Tuning a minibinder against an archaeal thioredoxin-like protein

The target is a thioredoxin-like fold domain-containing protein from Archaea.

Target sequence: MSTFLSDIIDLSRGEPKISSDLKEQVRSISFPVHIQVFITPQCPYCPPAVKLAHDFAMLNPNVTGDMVEVTEFPALSEKYNVMGVPKTVINETLELEGAYPVDVVLKKILELKP

Starting binder: DEYYREYELYNKIMKEARALILKVLEKMGGNIDVDKLAKEVKKLFKEFVKKYGDVEIIWAGFDSVLSAMALKYKDYEKFREVMKRLRELAIELQ

Backbone model:
Amino acid sequence: MSTFLSDIIDLSRGEPKISSDLKEQVRSISFPVHIQVFITPQCPYCPPAVKLAHDFAMLNPNVTGDMVEVTEFPALSEKYNVMGVPKTVINETLELEGAYPVDVVLKKILELKP
Amino acid sequence: DEYYREYELYNKIMKEARALILKVLEKMGGNIDVDKLAKEVKKLFKEFVKKYGDVEIIWAGFDSVLSAMALKYKDYEKFREVMKRLRELAIELQ
Repeated sequence: MSTFLSDIIDLSRGEPKISSDLKEQVRSISFPVHIQVFITPQCPYCPPAVKLAHDFAMLNPNVTGDMVEVTEFPALSEKYNVMGVPKTVINETLELEGAYPVDVVLKKILELKP
Repeated sequence: DEYYREYELYNKIMKEARALILKVLEKMGGNIDVDKLAKEVKKLFKEFVKKYGDVEIIWAGFDSVLSAMALKYKDYEKFREVMKRLRELAIELQ
């Protein structure tokens, strides 16, 4: 876990590539968004997915982001049939298995607008 | 663009590895033999290295799937041992 946390810290300190346009779209989200990112500590593609959820939550109070370590939360991981990480679950309905760029995830979130 | 292509490759490898590893596990009939599973997973790993070339991405995909399978099969010790043996192979092949 400490190596994983160090990777997230390093990514946060490295200037994230979120354009002003994408930041404005994140800020414009007008409905509650709950992002759950299922991870394992050794997965090298998991830190960027967690950082994405953290960045969205920092930009918009409607957004919350949770990091879910699959072995620490087996019932929750089983509920979403996690069979590979990272897996991002948004509002308990949208499921994205794998690693995806910010613009792809954001587009999917905006499609959830009630 | 470069991040997008790397993610696409990782996602493809992870999903292909999952499908093949599930077939190996299904063939075992629920009684997991660590030595046999490790042998079959190593064989698949070598085939992926031949096909995709990037040992690090392939290892990441296999490790991701095996970690999730450990949860699904509630047998962390056996899958942890398989992942350990696979890591040794990955280091050897780099």

All structures and outcomes here are model predictions, and experiments might show something different.

The first round swaps an isoleucine in the binder's fourth helix for glutamate, I91E, and computed binding goes up. Neither Ile91 nor Glu91 keeps a steady contact with the target. Elsewhere, the binder's Leu71 now reaches the target's Ser77, but the contacts offer no real explanation for the gain. The Glu91 design becomes the incumbent, the running best on which the next swap is made.

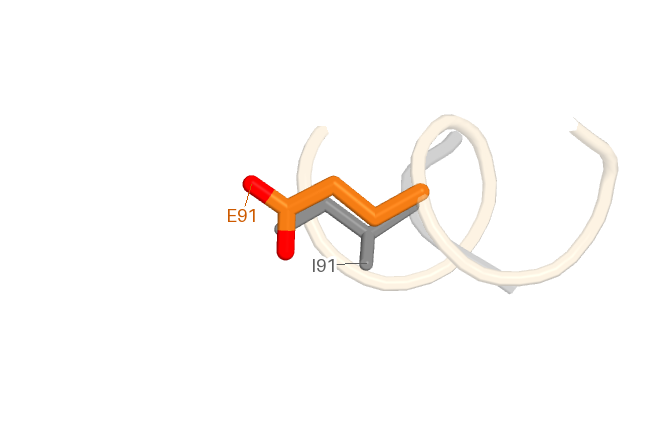
I91E in close-up, with the old side chain gray and the new one orange; target residues are blue in these views, though none is near enough to appear here. Dashes in these pictures mark polar contacts in a single prediction; a bond that most other predictions lack is treated as absent in the text.

Round two makes Y10N in the first helix, and the calculation strongly disfavors it. The binder's Tyr10 rests against the target's Tyr45 and hydrogen bonds to the backbone of the target's Val85. With asparagine, the model cannot settle on a reliable bound structure, so there are no new contacts to read. A side chain that short probably cannot do both of the tyrosine's jobs. Tyr10 stays.

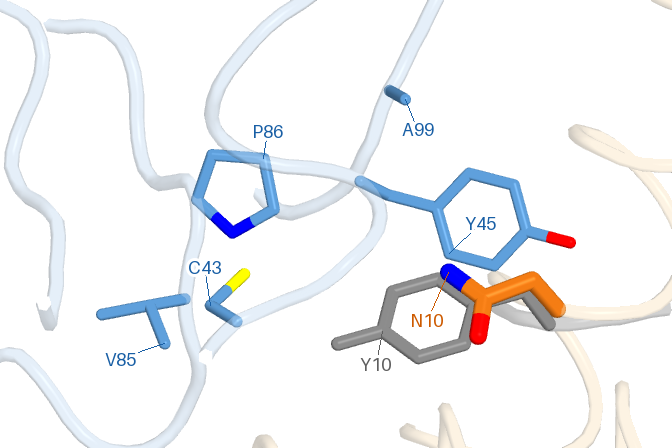
Y10N, shown with target residues Cys43, Tyr45, Val85, Pro86 and Ala99.

Next comes E6M, one turn earlier on the same helix, which leaves the design much less likely to bind, by the model. Glu6 both lies against the target's Tyr45 and hydrogen bonds to it, whereas methionine only grazes the ring. The binder picks up contacts elsewhere, Ile57 with the target's Tyr45 and Leu71 with its Val70, but these do not compensate. The lost polar partner for Tyr45 is the likely cost, and the swap is dropped.

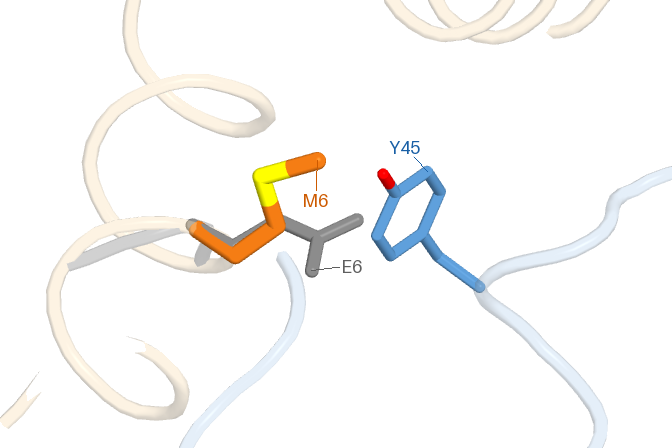
E6M beside the target's Tyr45.

Round four returns to position 10 with Y10M, and computed binding falls sharply. Methionine touches the target's Tyr45 and Ala99 but has no hydroxyl to offer the Val85 backbone. On the third helix, the binder's Ser64 settles against Val85, while Asp63 and Ser67 both lose their hydrogen bonds to the target's Gln42. Hydrophobic contact alone seems insufficient at position 10, so the incumbent keeps its tyrosine.

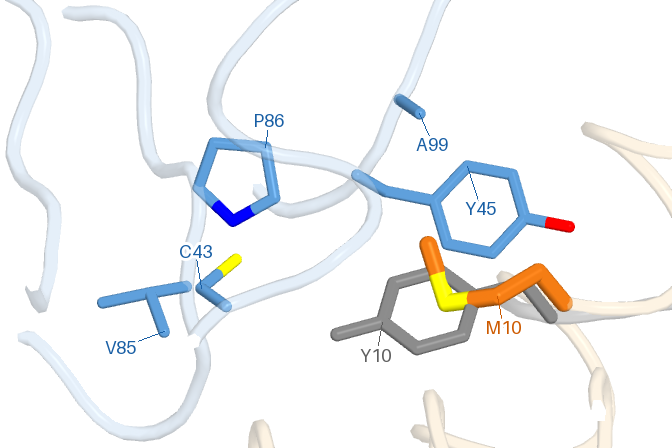
Y10M among the target's Cys43, Tyr45, Val85, Pro86 and Ala99.

E6A, in round five, is predicted to diminish binding, though less severely than methionine did. Alanine gives up the hydrogen bond to the target's Tyr45 and makes only glancing contact with it. Two quite different nonpolar residues now lose the same interaction, which suggests that the carboxylate matters. Glu6 is retained.

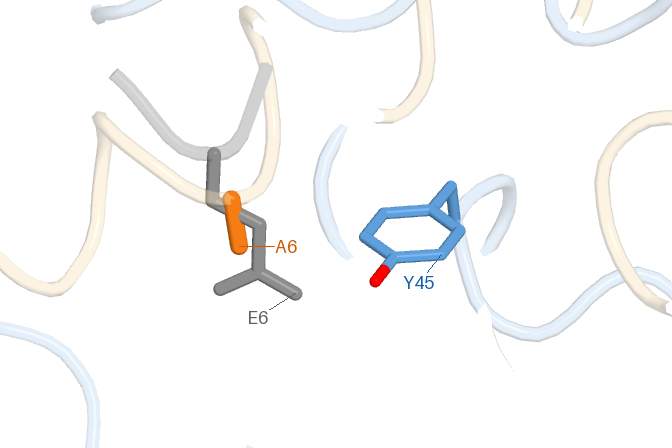
E6A and the target's Tyr45.

Round six makes L71N in the third helix, a swap favored by the calculation. Leucine lies against the target's Pro74 and Ser77; asparagine keeps Pro74 and trades Ser77 for Val70. The binder's Ile57 also gains contact with the target's Tyr45, while its Met69 loses touch with the target's Met83. A small polar residue may suit this partly polar stretch of the target better, although no new hydrogen bond appears to confirm that. The incumbent now carries Glu91 and Asn71.

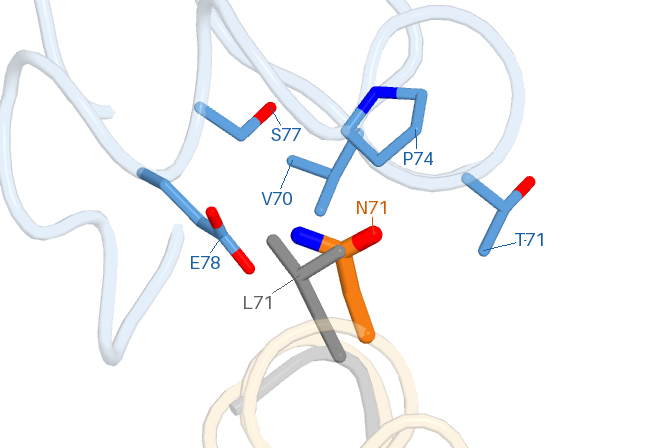
L71N with target residues Val70, Thr71, Pro74, Ser77 and Glu78.

The seventh round tries D63Y, also in the third helix, and it is predicted to be neutral. In the incumbent's structure, Asp63 just brushes the target's Gln42. Tyrosine covers the target's Pro41, Gln42 and Cys43 and hydrogen bonds to the Pro41 backbone. Nearby, the binder's Ser67 gains a hydrogen bond to the target's Thr40, but Ser64 exchanges its hydrogen bond to the target's Val85 backbone for simple contact. Gains and losses may cancel, a reminder that touching more of the target need not help. Asp63 remains.

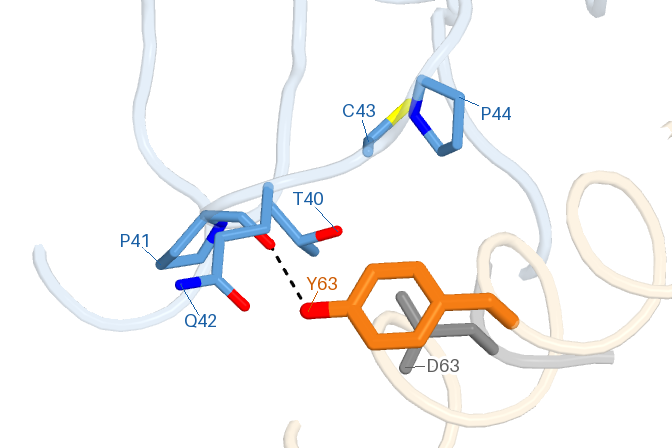
D63Y alongside the target's Thr40, Pro41, Gln42, Cys43 and Pro44.

Round eight repeats Y10N, now with Asn71 in place, and the swap is again predicted to be strongly deleterious. This time there is a structure to inspect: Asn10 still touches the target's Tyr45, but the hydrogen bond to the Val85 backbone is gone. The binder's Met14 and Ser64 close in on Val85 and its Tyr7 meets the target's Pro48, while Ile57 leaves Tyr45 and Tyr4 loses a hydrogen bond to the target's Asp103. Both asparagine and methionine miss the Val85 bond, pointing to a need for tyrosine's reach and hydroxyl together. The incumbent is unchanged.

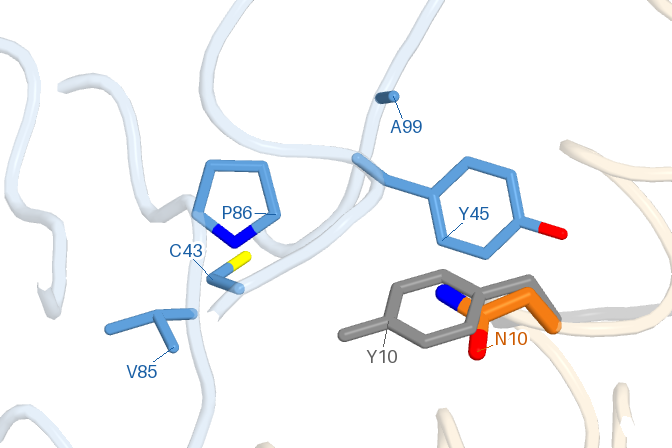
Y10N near Cys43, Tyr45, Val85, Pro86 and Ala99 of the target.

With A60V in the third helix, round nine sends computed binding steeply down. Alanine and valine both sit against the target's Pro44 and Tyr45, and the only contact lost is the one between the binder's Tyr4 and the target's Asp103. That hardly accounts for such a drop. One plausible reading is that the fit is too snug for valine's two extra methyl groups, and valine is also a poorer helix former. Ala60 stays.

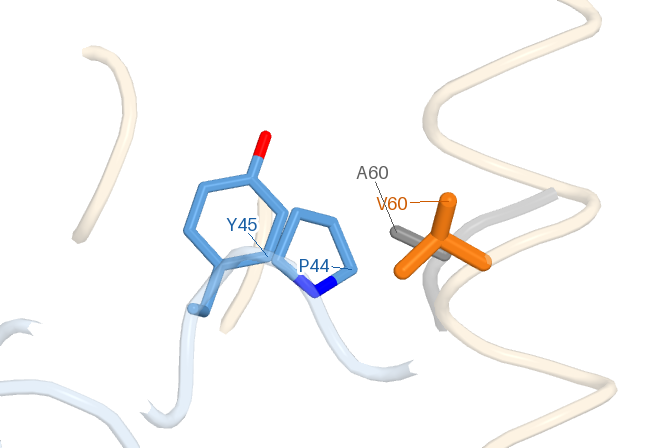
A60V next to the target's Pro44 and Tyr45.

Round ten introduces M14E in the first helix, and the calculation disfavors it heavily. The binder's Met14 lies over the target's Gly84 and Glu97. Glutamate gives up that packing and puts a negative charge close to Glu97, so repulsion is the likely problem. The binder's Tyr7 also shifts from the target's Pro101 to Pro48, Met69 regains the target's Met83, and Tyr4 lets go of Asp103. The swap is discarded.

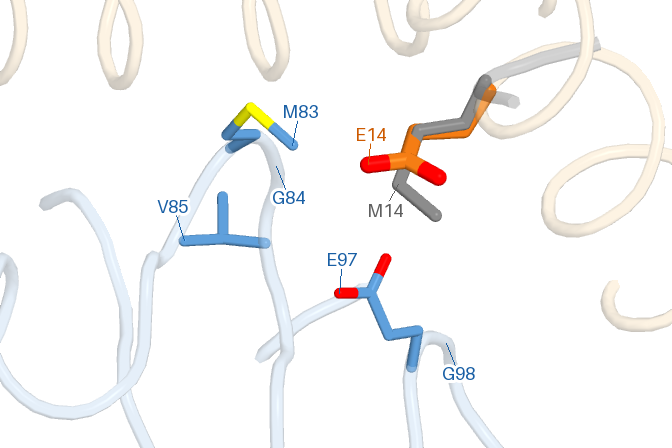
M14E with the target's Met83, Gly84, Val85, Glu97 and Gly98.

In round eleven, Y4W near the start of the first helix is predicted to boost binding. Tyr4 touches the target's Pro101 and hydrogen bonds to its Asp103. Tryptophan forgoes that bond but spreads across the target's Glu15, Pro48, Ala99, Tyr100 and Pro101. The binder's Tyr7 moves off Tyr100 and Pro101 and onto Pro48, and its Tyr76 parts from the target's Thr71. Proline rings stack well against aromatic faces, and the broad indole seems to fill this patch better than tyrosine does. Trp4 joins Asn71 and Glu91 in the incumbent.

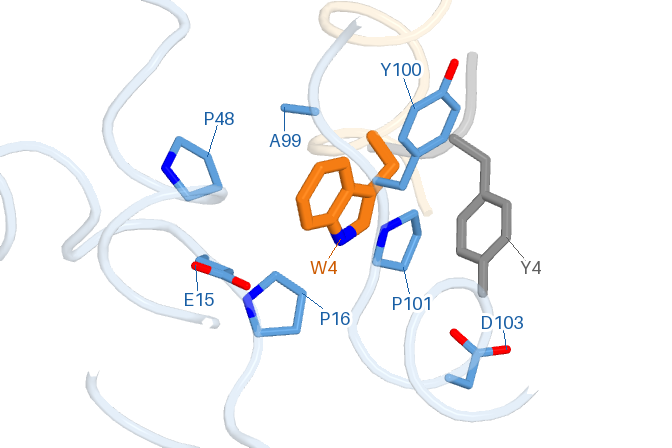
Y4W amid target residues Glu15, Pro16, Pro48, Ala99, Tyr100, Pro101 and Asp103.

Round twelve changes that same residue with W4V, and the design is less likely to bind, by the model. Of the tryptophan's partners, valine reaches only the target's Pro101. The binder's Tyr7 returns to Tyr100 and Pro101 and its Tyr76 to Thr71, but Tyr3 loses the target's Gly14 and Pro16, and Ala68 loses its Val82. With tryptophan ahead of both tyrosine and valine, position 4 appears to reward a large, flat surface. Trp4 is kept.

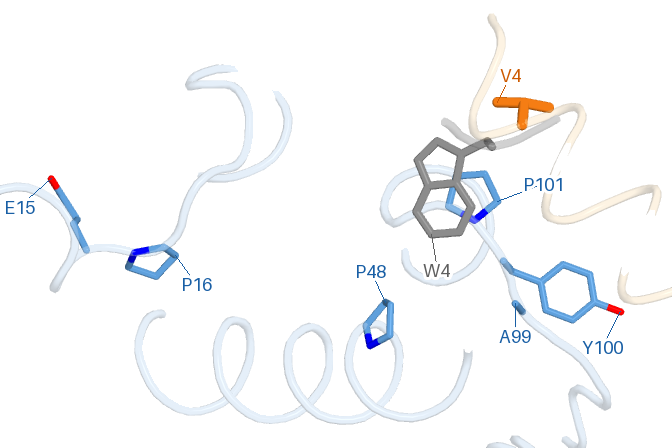
W4V with Glu15, Pro16, Pro48, Ala99, Tyr100 and Pro101 of the target.

A68V in the third helix follows in round thirteen, with a large fall in computed binding. Ala68 nestles against the target's Val82 and Met83; valine keeps Met83 but meets Val70 and Gly84 in place of Val82. The effects travel. The binder's Tyr3, Trp4 and Ile57 lose the target's Gly14, Ala99 and Tyr45 respectively, while its Tyr7 gains Tyr100 and its Tyr76 gains Thr71. The branched side chain may be nudging the whole binder out of position, so the alanine is left in place.

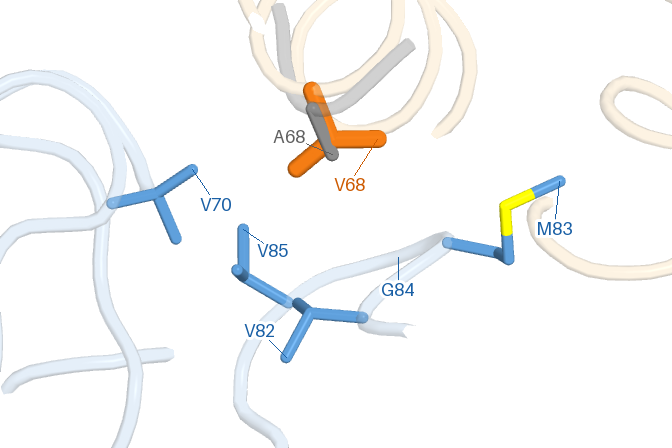
A68V among the target's Val70, Val82, Met83, Gly84 and Val85.

Round fourteen reverses a charge on the first helix with K15E, which is predicted to be deleterious. The binder's Lys15 runs along the target's Glu97 and hydrogen bonds to its backbone and to the target's Tyr100. Glutamate holds no lasting contact. Those missing interactions could explain the result, as could a new negative charge in the neighborhood of Glu97. Lys15 stays.

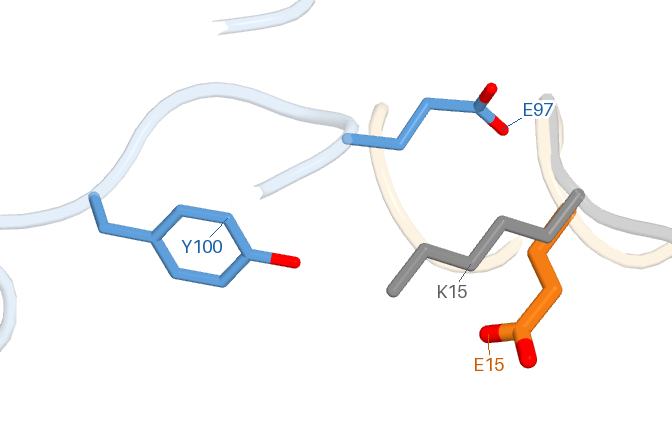
K15E beside the target's Glu97 and Tyr100.

K74A, in the loop after the third helix, leaves computed binding about level in round fifteen. The binder's Lys74 forms a salt bridge with the target's Glu78, and alanine has no stable contact at all. Exposed salt bridges often contribute little because water serves both partners nearly as well, which may be the case here. With nothing gained, the incumbent stands.

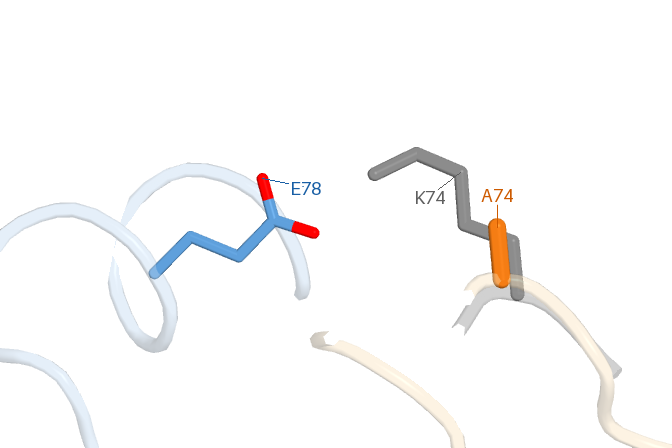
K74A and the target's Glu78.

Round sixteen trims a residue in the fourth helix, Y76A, and the calculation shows no clear preference. Tyr76 only skims the target's Pro74 in the incumbent, and alanine makes no regular contact. This ring seems to contribute little to the interface despite its size. The swap is not carried forward.

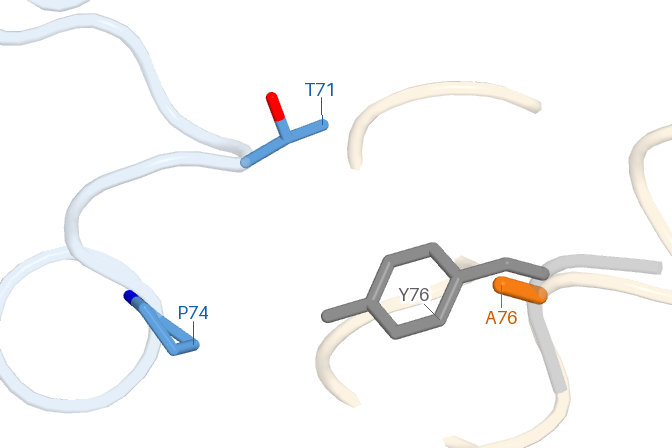
Y76A near the target's Thr71 and Pro74.

In round seventeen the swap is Y3K, at the start of the first helix, and computed binding goes down. Tyr3 lies across the target's Gly14, Glu15 and Pro16, while lysine finds no steady partner, not even the oppositely charged Glu15. The binder's Trp4 also loses the target's Ala99, and its Tyr7 slips from Pro48 toward Tyr100. The ring probably supplies a flat surface for this loop and may help seat the neighboring aromatics. Tyr3 is retained.

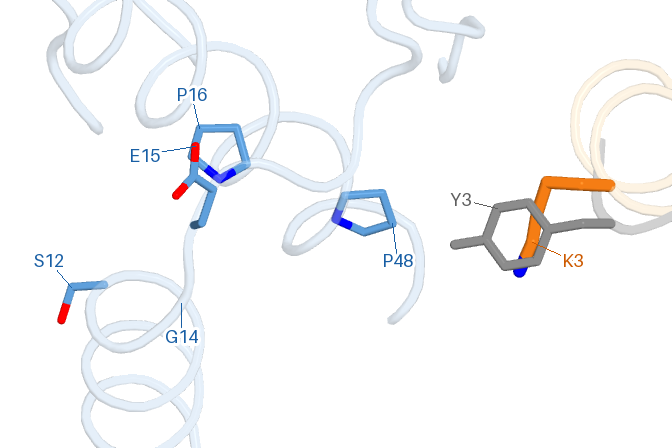
Y3K with target residues Ser12, Gly14, Glu15, Pro16 and Pro48.

Round eighteen makes E6F and yields a design that is far less likely to bind, by the model. Phenylalanine might in principle stack with the target's Tyr45, but it makes only marginal contact and loses glutamate's hydrogen bond. Small, flexible and aromatic nonpolar residues have all fared worse here, consistent with Tyr45 preferring a hydrogen-bonding partner. Glu6 stays.

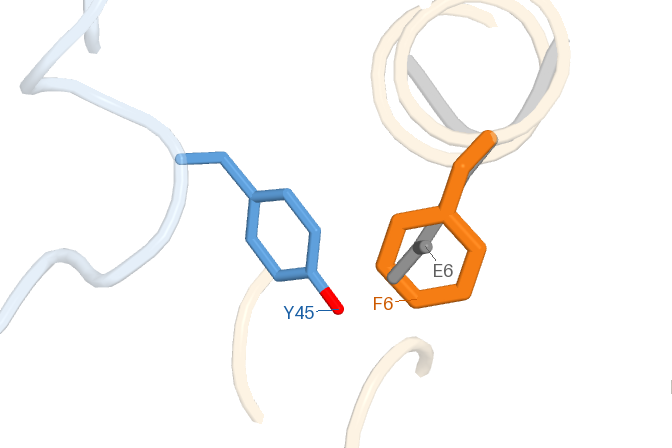
E6F next to the target's Tyr45.

M14V, in round nineteen, is predicted to be neutral and is not adopted. Where methionine covers the target's Gly84 and Glu97, valine only brushes Gly84, and the binder's Lys15 also loses its contacts with the target's Glu97 and Tyr100. That so much can go without a penalty helps interpret two earlier rounds. The declines with M14E and K15E may owe more to the added negative charge than to the contacts they removed.

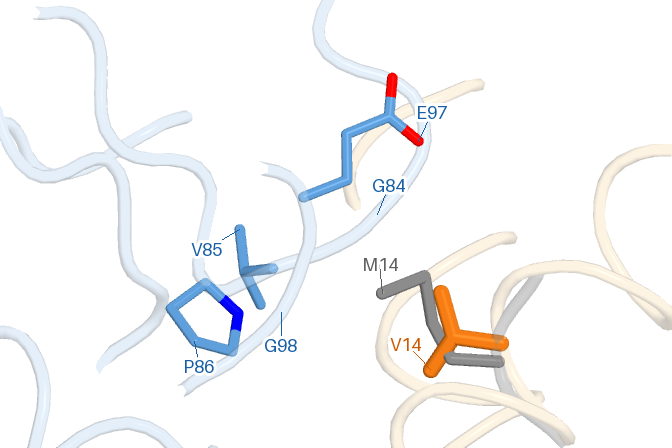
M14V among the target's Gly84, Val85, Pro86, Glu97 and Gly98.

The best design overall carries Y4W, L71N and I91E. The calculation favors it over the starting binder by a wide margin, and its interface is predicted with confidence.

Final sequence: DEYWREYELYNKIMKEARALILKVLEKMGGNIDVDKLAKEVKKLFKEFVKKYGDVEIIWAGFDSVLSAMANKYKDYEKFREVMKRLRELAEELQ

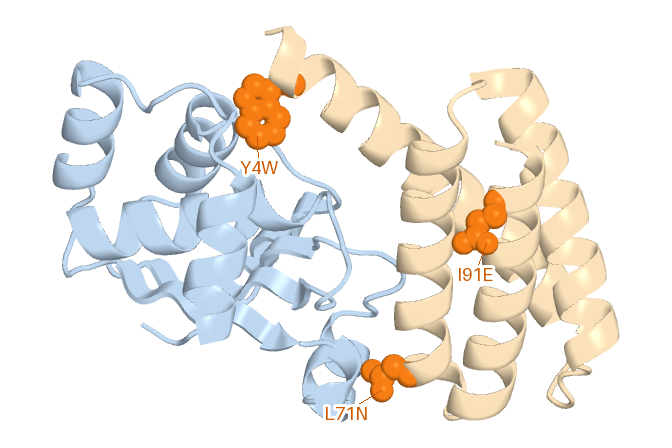
The whole final complex, with the target pale blue, the binder pale orange and the side chains that differ from the start as orange spheres.

The predictions favor a binder that grips the target's Tyr45 with both its first and third helices. That means glutamate at binder position 6 to hydrogen bond to Tyr45, tyrosine at 10 to lie against it while reaching the target's Val85 backbone, and alanine at 60 against Pro44 and Tyr45. They also favor broad aromatic side chains near the binder's N terminus, with Tyr3 on the target's Gly14 to Pro16 loop and Trp4 between its Pro48 and Pro101. Alanine is preferred at 68, beside the target's Val82 and Met83, and asparagine over leucine at 71. Glu91 helps in the model for reasons the contacts leave open.

Other binder residues contribute to the modelled interface but were never swapped, including Tyr7, Asn11 at the target's Ala99 backbone, Arg18 paired with its Glu97, and Ser64 and Ser67 at its Val85 and Gln42. Positions 63, 74 and 76 tolerate the swaps tried, as does 14 with an uncharged valine. What the predictions argue against is a nonpolar residue at 6, losing the large rings at 3, 4 or 10, added bulk at 60 or 68, and negative charge at 14 or 15, close to the target's Glu97.